Client: The target is the type II-A CRISPR-associated protein Csn2: MNLIYAAHQPMELENGRVTVLMTNNQNVYFEMAQALAGKNDLLRLIDDDFSELNLSTALCWDADLSSAPDLMDRYGSALIKKISNELTVDQRQQLIAKQQELLTAIQDTLFSVDLPLEVSLDDGFQRLYKYARPRLISSANATPYDIIKNDLNIHLELNDCCVLAMKNIANFLLPEQFKAFLQLVEESGLAVFLLEFSEKQQRAYYQNSDVYWIDEDFVDWHL

The starting minibinder is: SSLKENREFLKEMHKLNPSFKEFSKLFEEFNGRPYSKKDLAVLWFGVKIGVIDRVLRYKKYIDSQ

This is the structural model for those sequences.
Amino acid sequence: MNLIYAAHQPMELENGRVTVLMTNNQNVYFEMAQALAGKNDLLRLIDDDFSELNLSTALCWDADLSSAPDLMDRYGSALIKKISNELTVDQRQQLIAKQQELLTAIQDTLFSVDLPLEVSLDDGFQRLYKYARPRLISSANATPYDIIKNDLNIHLELNDCCVLAMKNIANFLLPEQFKAFLQLVEESGLAVFLLEFSEKQQRAYYQNSDVYWIDEDFVDWHL
Amino acid sequence: SSLKENREFLKEMHKLNPSFKEFSKLFEEFNGRPYSKKDLAVLWFGVKIGVIDRVLRYKKYIDSQ
Repeated sequence: MNLIYAAHQPMELENGRVTVLMTNNQNVYFEMAQALAGKNDLLRLIDDDFSELNLSTALCWDADLSSAPDLMDRYGSALIKKISNELTVDQRQQLIAKQQELLTAIQDTLFSVDLPLEVSLDDGFQRLYKYARPRLISSANATPYDIIKNDLNIHLELNDCCVLAMKNIANFLLPEQFKAFLQLVEESGLAVFLLEFSEKQQRAYYQNSDVYWIDEDFVDWHL
Repeated sequence: SSLKENREFLKEMHKLNPSFKEFSKLFEEFNGRPYSKKDLAVLWFGVKIGVIDRVLRYKKYIDSQ
């Protein structure tokens, strides 16, 4: 699988591997960040048969960890769908029965107005789970590394995305944590792409990754 | 072909917006040699989105190999 940015060299993406685009070129960084967010048409993902993949479904853009919404705000609906689809017959029947008890109580409160109001059962449970607002335990004290680890684990549970993309994780991870991250990615089998605004001298931080560099003159390098 | 001729050809390809197969045929005919499918995909996409100076840079790179 290859990621092609404008007329720059293809960047090879592989399962269990981290591929990094390093650049000190502000135009490249801005264009790539916007492309990964779906805000321009400068980026294409092609398979090994040279067929174009739909970037919006084949790549999951998690952006910058420091400004990102909570993982449950981002992926909660997909997790709820998975959980509701995996309910046993007994669990499903219990949730329906408990929901009906709550709806009866709600209906009783609606009689305070002179209108023919009614309530409806949610037999798919999407609204019921949204009401419950499930959250990750202890996320209030999560380190940046904990957030990345939870992010990987959510995508493994969802089995949803071929490529996970983030930017500037080097701002948040010590070199030893980055090495541990590479091991987590290898064990997960996920393909990971990193957009890293950096100087060429920082290459050693990304060792054991597949590193591409675009310099201030838009020249491609494979480091 | 000169740098001017190459730029004019690529600008015309951008206007025509050919398919990958049509572009690949016309590009190889213009240059008088075959190119890899991977290189043609880069060149074609760059022409399609109109980044002609970057396409010329990539072409110089692959032609120097």

Consultant: Every structure and change in binding I describe is computed, not measured.

Client: The first candidate has F45Y and I49W in binder helix 3. F45 rests against target I4, A6, L42, L43 and R44, and I49 against target A6 and L42. Which way does binding move, if at all?

Consultant: Downward: predicted binding deteriorates, so the starting design remains the incumbent, our best so far. No reliable pose emerges. Both side chains grow and may crowd a shared, largely nonpolar patch, but I cannot separate their effects.

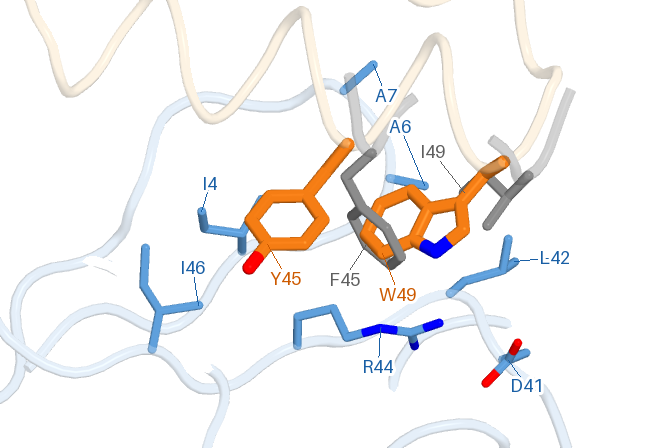
F45Y and I49W, with old side chains in gray, new ones in orange and target residues, including I4, A6, L42 and R44, in blue. Throughout, dashed lines are the polar contacts of just the one model drawn; only those that persist from model to model count as bonds in the text.

Client: In helix 4, binder R54 forms a salt bridge with target E31, hydrogen-bonds to target Y5 and touches target F218. Should R54Y go into affinity maturation?

Consultant: No; it seems to undermine predicted binding severely, and the binder cannot be placed with confidence. Tyrosine has no positive charge to pair with the glutamate, so losing that bridge is a likely cause.

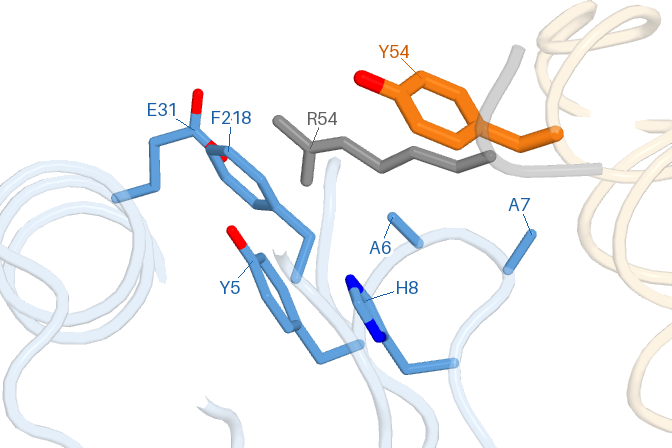
R54Y beside target Y5, E31 and F218.

Client: Binder N31, in helix 2, has no lasting contact with the target. Is binding better with N31M?

Consultant: No, it is predicted to be about the same, and the incumbent stays. Methionine finds no steady partner either, so its nonpolar side chain presumably has no target surface to cover.

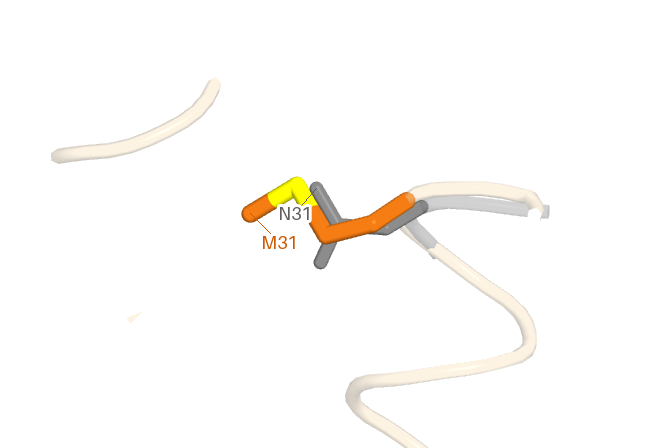
N31M, with no target residue close enough to draw.

Client: Might R54E with Y58S bind more poorly? Binder R54 holds the bridge to target E31, while Y58, one turn along, lies against target H8 and Q9.

Consultant: Yes, much poorer binding is expected, with no dependable pose. Glutamate would face a like charge, and serine would give up the ring's broad packing surface. Either could contribute.

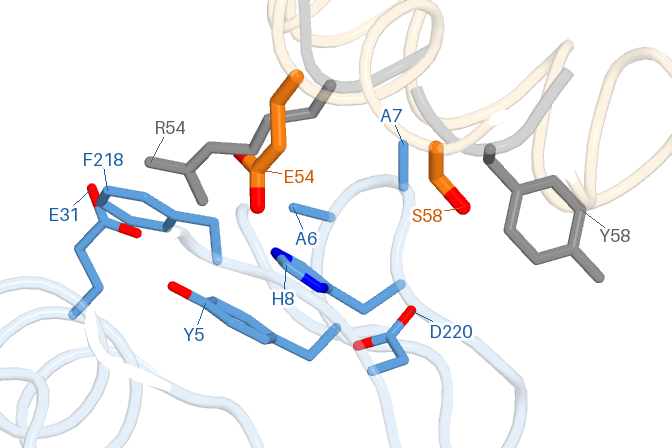
R54E and Y58S laid onto the incumbent's pose, near target Y5, H8, E31 and F218.

Client: F45K replaces the binder ring lying among target I4, A6, L42, L43 and R44. Is that a gain or a loss, in your view?

Consultant: Seemingly a large loss in predicted binding, and no convincing complex forms. Lysine would bring a charge into a greasy patch, next to the already positive target R44, which probably explains it.

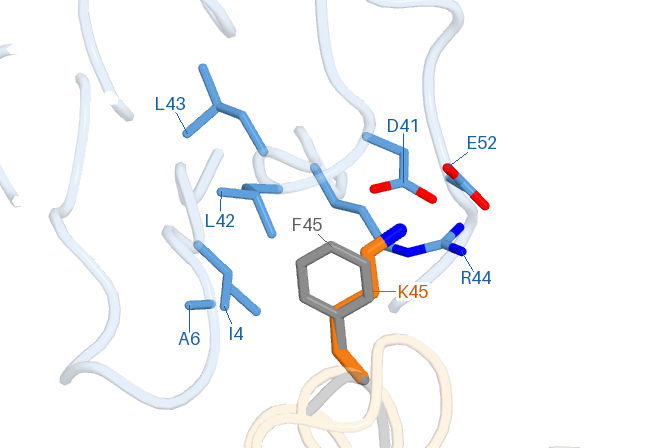
F45K laid onto the incumbent's pose, among target I4, A6, L42, L43 and R44.

Client: Binder K4 and K15, in helix 1, make no steady target contact. What are K4E and K15E together likely to do to binding?

Consultant: Likely nothing, by the prediction, so neither is kept. Neither glutamate engages the target, although binder W44 now meets target R44. These positions seem to tolerate charge reversal because they lie outside the interface.

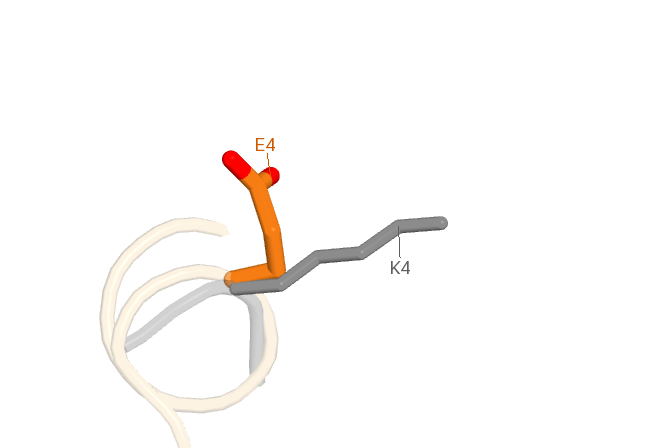
K4E, with no target residue near enough to show.

Client: Binder V42, in helix 3, nestles against target I4, A7 and P10, and binder Y58 against target H8 and Q9. In which direction do V42H and Y58W take binding?

Consultant: Sharply downward in the prediction, leaving the pose uncertain. Histidine is larger and more polar than valine and may fit that nonpolar spot badly. Tryptophan's bulk could also be responsible.

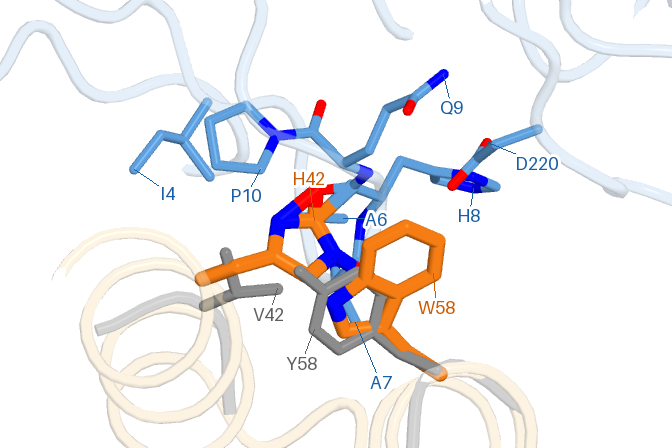
V42H and Y58W near target I4, A7, H8, Q9 and P10.

Client: Binder K38, in helix 3, touches target P10. Does K38L belong in affinity maturation?

Consultant: Yes; it seems to boost predicted binding, and this candidate becomes the incumbent. Leucine keeps target P10 and also reaches target N2 and F50. A branched, uncharged side chain probably suits the proline and phenylalanine rings better than flexible, charged lysine does.

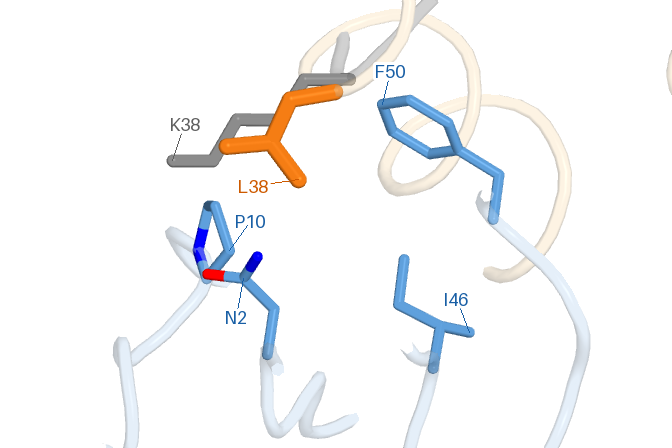
K38L with target N2, P10, I46 and F50.

Client: Does this new incumbent bind better with K4E alone? Binder K4 still has no regular partner on the target.

Consultant: No, computed binding is about the same, so the change is left out. The glutamate makes no lasting contact either, consistent with its showing alongside K15E.

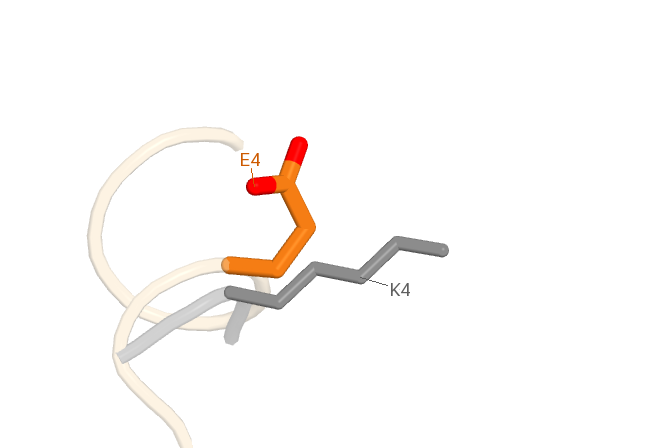
K4E, with no target residue within drawing distance.

Client: Binder L38 touches target N2, P10 and F50, and binder Y58 touches target H8 and Q9. Should we expect poorer binding from L38K with Y58F?

Consultant: Yes, far poorer binding is expected. Lysine retains target P10 and F50 but loses N2, while phenylalanine only grazes target A7 and Q9. Undoing the helpful leucine probably accounts for part of the drop. Its size hints that the tyrosine hydroxyl matters too, though Y58F is not tested alone.

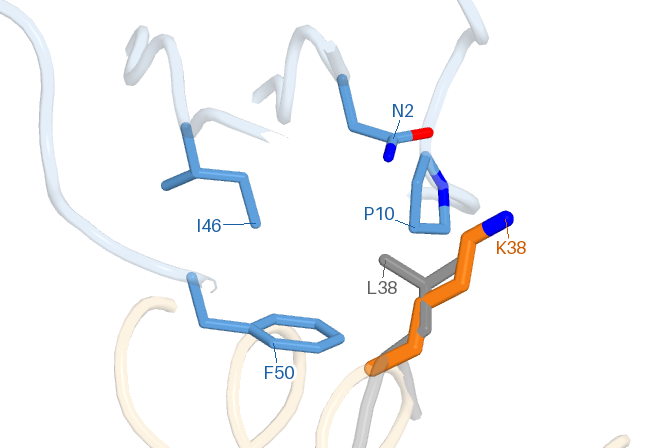
L38K with target N2, P10, I46 and F50.

Client: Would you call V42G with V55W a gain or a loss? Binder V42 sits against target I4, A7 and P10, and V55, in binder helix 4, against target A7.

Consultant: Seemingly a heavy loss in modelled binding. Glycine only brushes target I4, A7, H8 and P10, and tryptophan scarcely meets A7. Binder L38 loses target F50, although binder R54 and Y58 pick up target H8 and D220, respectively. Glycine probably leaves a hollow and may loosen the helix, while tryptophan's size buys no firm packing.

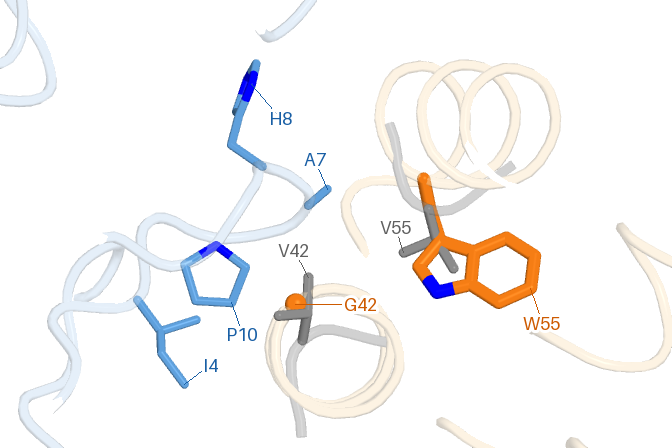
V42G and V55W near target I4, A7, H8 and P10.

Client: In helix 3, binder A41 lightly touches target I4 and I46, while F45 lies on target A6, L42, L43 and R44. What are A41D and F45Y likely to do?

Consultant: Likely nothing to predicted binding, so the incumbent stands. Aspartate forms a salt bridge with target R44, and tyrosine leans on that arginine while hydrogen-bonding to the backbone of target D41. Binder R54 gains target H8 and binder R57 gains target V219, but binder L38 loses target N2. The new polar bonds may merely offset the lost nonpolar packing and the cost of shedding water.

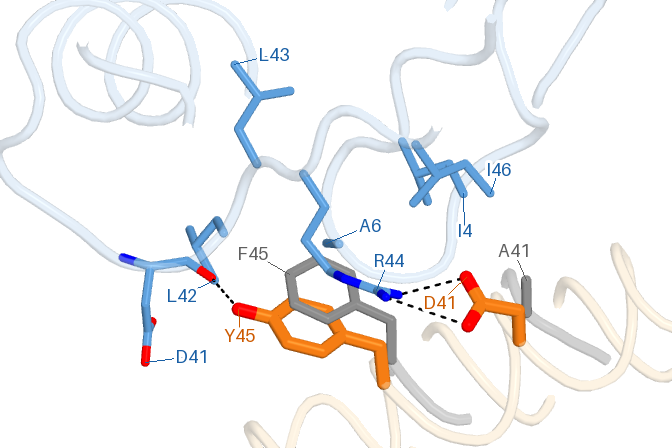
F45Y and A41D near target I4, D41, L42, R44 and I46.

Client: Which way does binding go with K4E and V51N? Binder K4 has no steady contact, and V51, in a binder loop, just skims target A6 and A7.

Consultant: Downward: predicted binding deteriorates greatly, with no trustworthy pose. Since K4E alone appears neutral, V51N is the likely cause. Such light contacts do not explain so large an effect; perhaps valine helps shape the loop between helices 3 and 4.

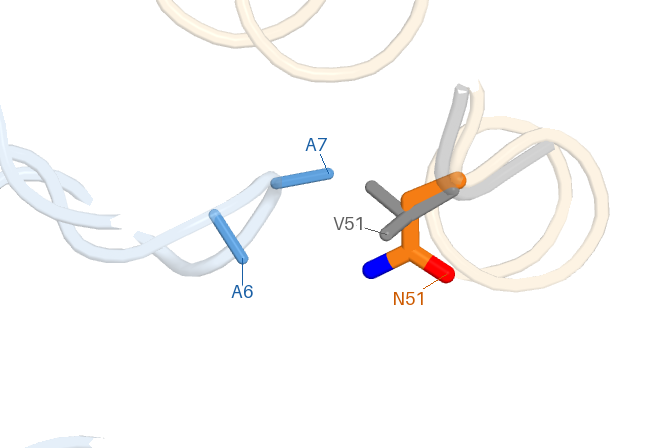
V51N laid onto the incumbent's pose, beside target A6 and A7.

Client: Should N31Q with F45L go into affinity maturation? Binder N31 lacks a stable target contact, and binder F45 covers target A6, L42, L43 and R44.

Consultant: Yes; the pair seems to boost predicted binding greatly, and joins K38L in a new incumbent. Leucine meets target I4, R44 and E52, while glutamine stays unengaged. Binder F20, I49 and V51 gain packing against target F50, R44 and A6, respectively. Binder R54 loses its hydrogen bond to target Y5, and binder R57 leaves target F218. The smaller, still nonpolar leucine may let the binder settle more favorably, though a contribution from N31Q cannot be excluded.

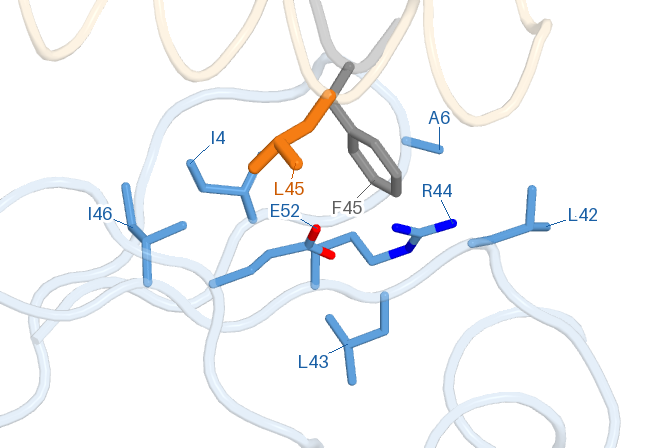
F45L among target I4, A6, L42, R44 and E52.

Client: Binder L45 now contacts target I4, R44 and E52, and binder Y58 contacts target A7 and H8. Is binding better with L45F and Y58F?

Consultant: No, it is predicted to be much worse. Binder F45 returns to target A6, L42, L43 and R44, and binder F58 rests on target Q9. The packing just gained by binder F20, I49 and V51 disappears. Binder W44 meets target R44, binder I49 shifts to target A6, and binder R54 recovers its bond to target Y5, apparently without compensating. With binder Q31 still present, this reversal supports leucine as the source of the better fit, although Y58F may share the blame.

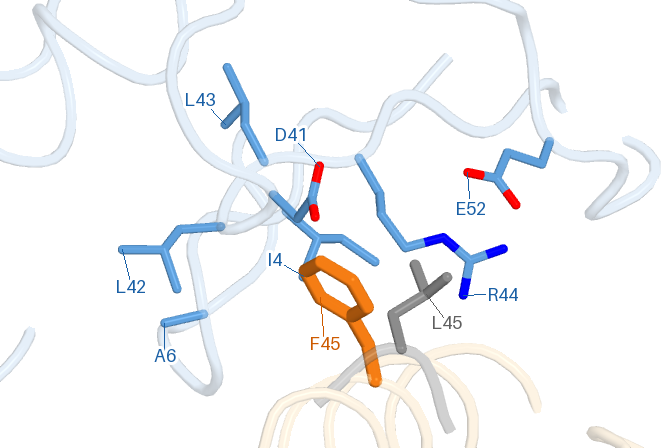
L45F among target I4, A6, L42, L43, R44 and E52.

Client: Which design comes out best overall?

Consultant: The one carrying K38L, N31Q and F45L, which has a confidently modelled interface and is predicted to bind far better than the start: SSLKENREFLKEMHKLNPSFKEFSKLFEEFQGRPYSKLDLAVLWLGVKIGVIDRVLRYKKYIDSQ

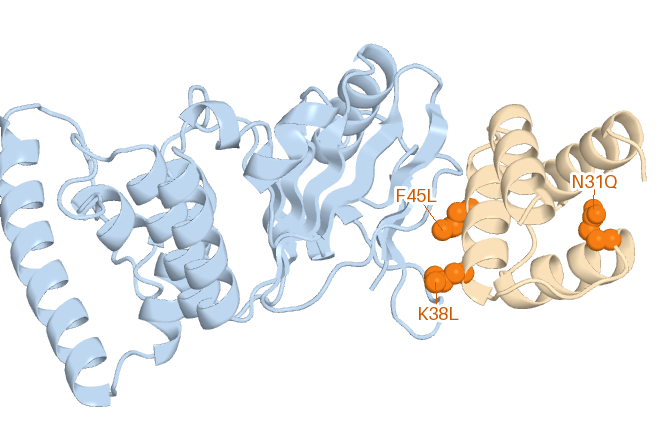
The whole final complex, with the target pale blue, the binder pale orange and the changed binder side chains Q31, L38 and L45 as orange spheres.

Client: What does this target want from a binder?

Consultant: The predictions favor moderately sized nonpolar side chains along binder helix 3: L38 against target N2, P10 and F50; V42 against target I4, A7 and P10; L45 against target I4, R44 and E52; and I49 against target L42 and R44. Binder F20 and K37 add packing around target F50, and binder V51 covers target A6. In binder helix 4, they favor a positive arginine at 54 to pair with target E31, and probably tyrosine at 58 beside target A7 and H8, though that tyrosine is only ever replaced alongside other changes.

They argue against lysine at binder positions 38 or 45, replacing R54, and a polar asparagine at 51. Glycine or histidine at 42 and tryptophan at 49, 55 or 58 also look risky, on the evidence of paired changes only. Reversing the charges at binder positions 4 and 15, or adding polar partners around target R44, brings no predicted advantage.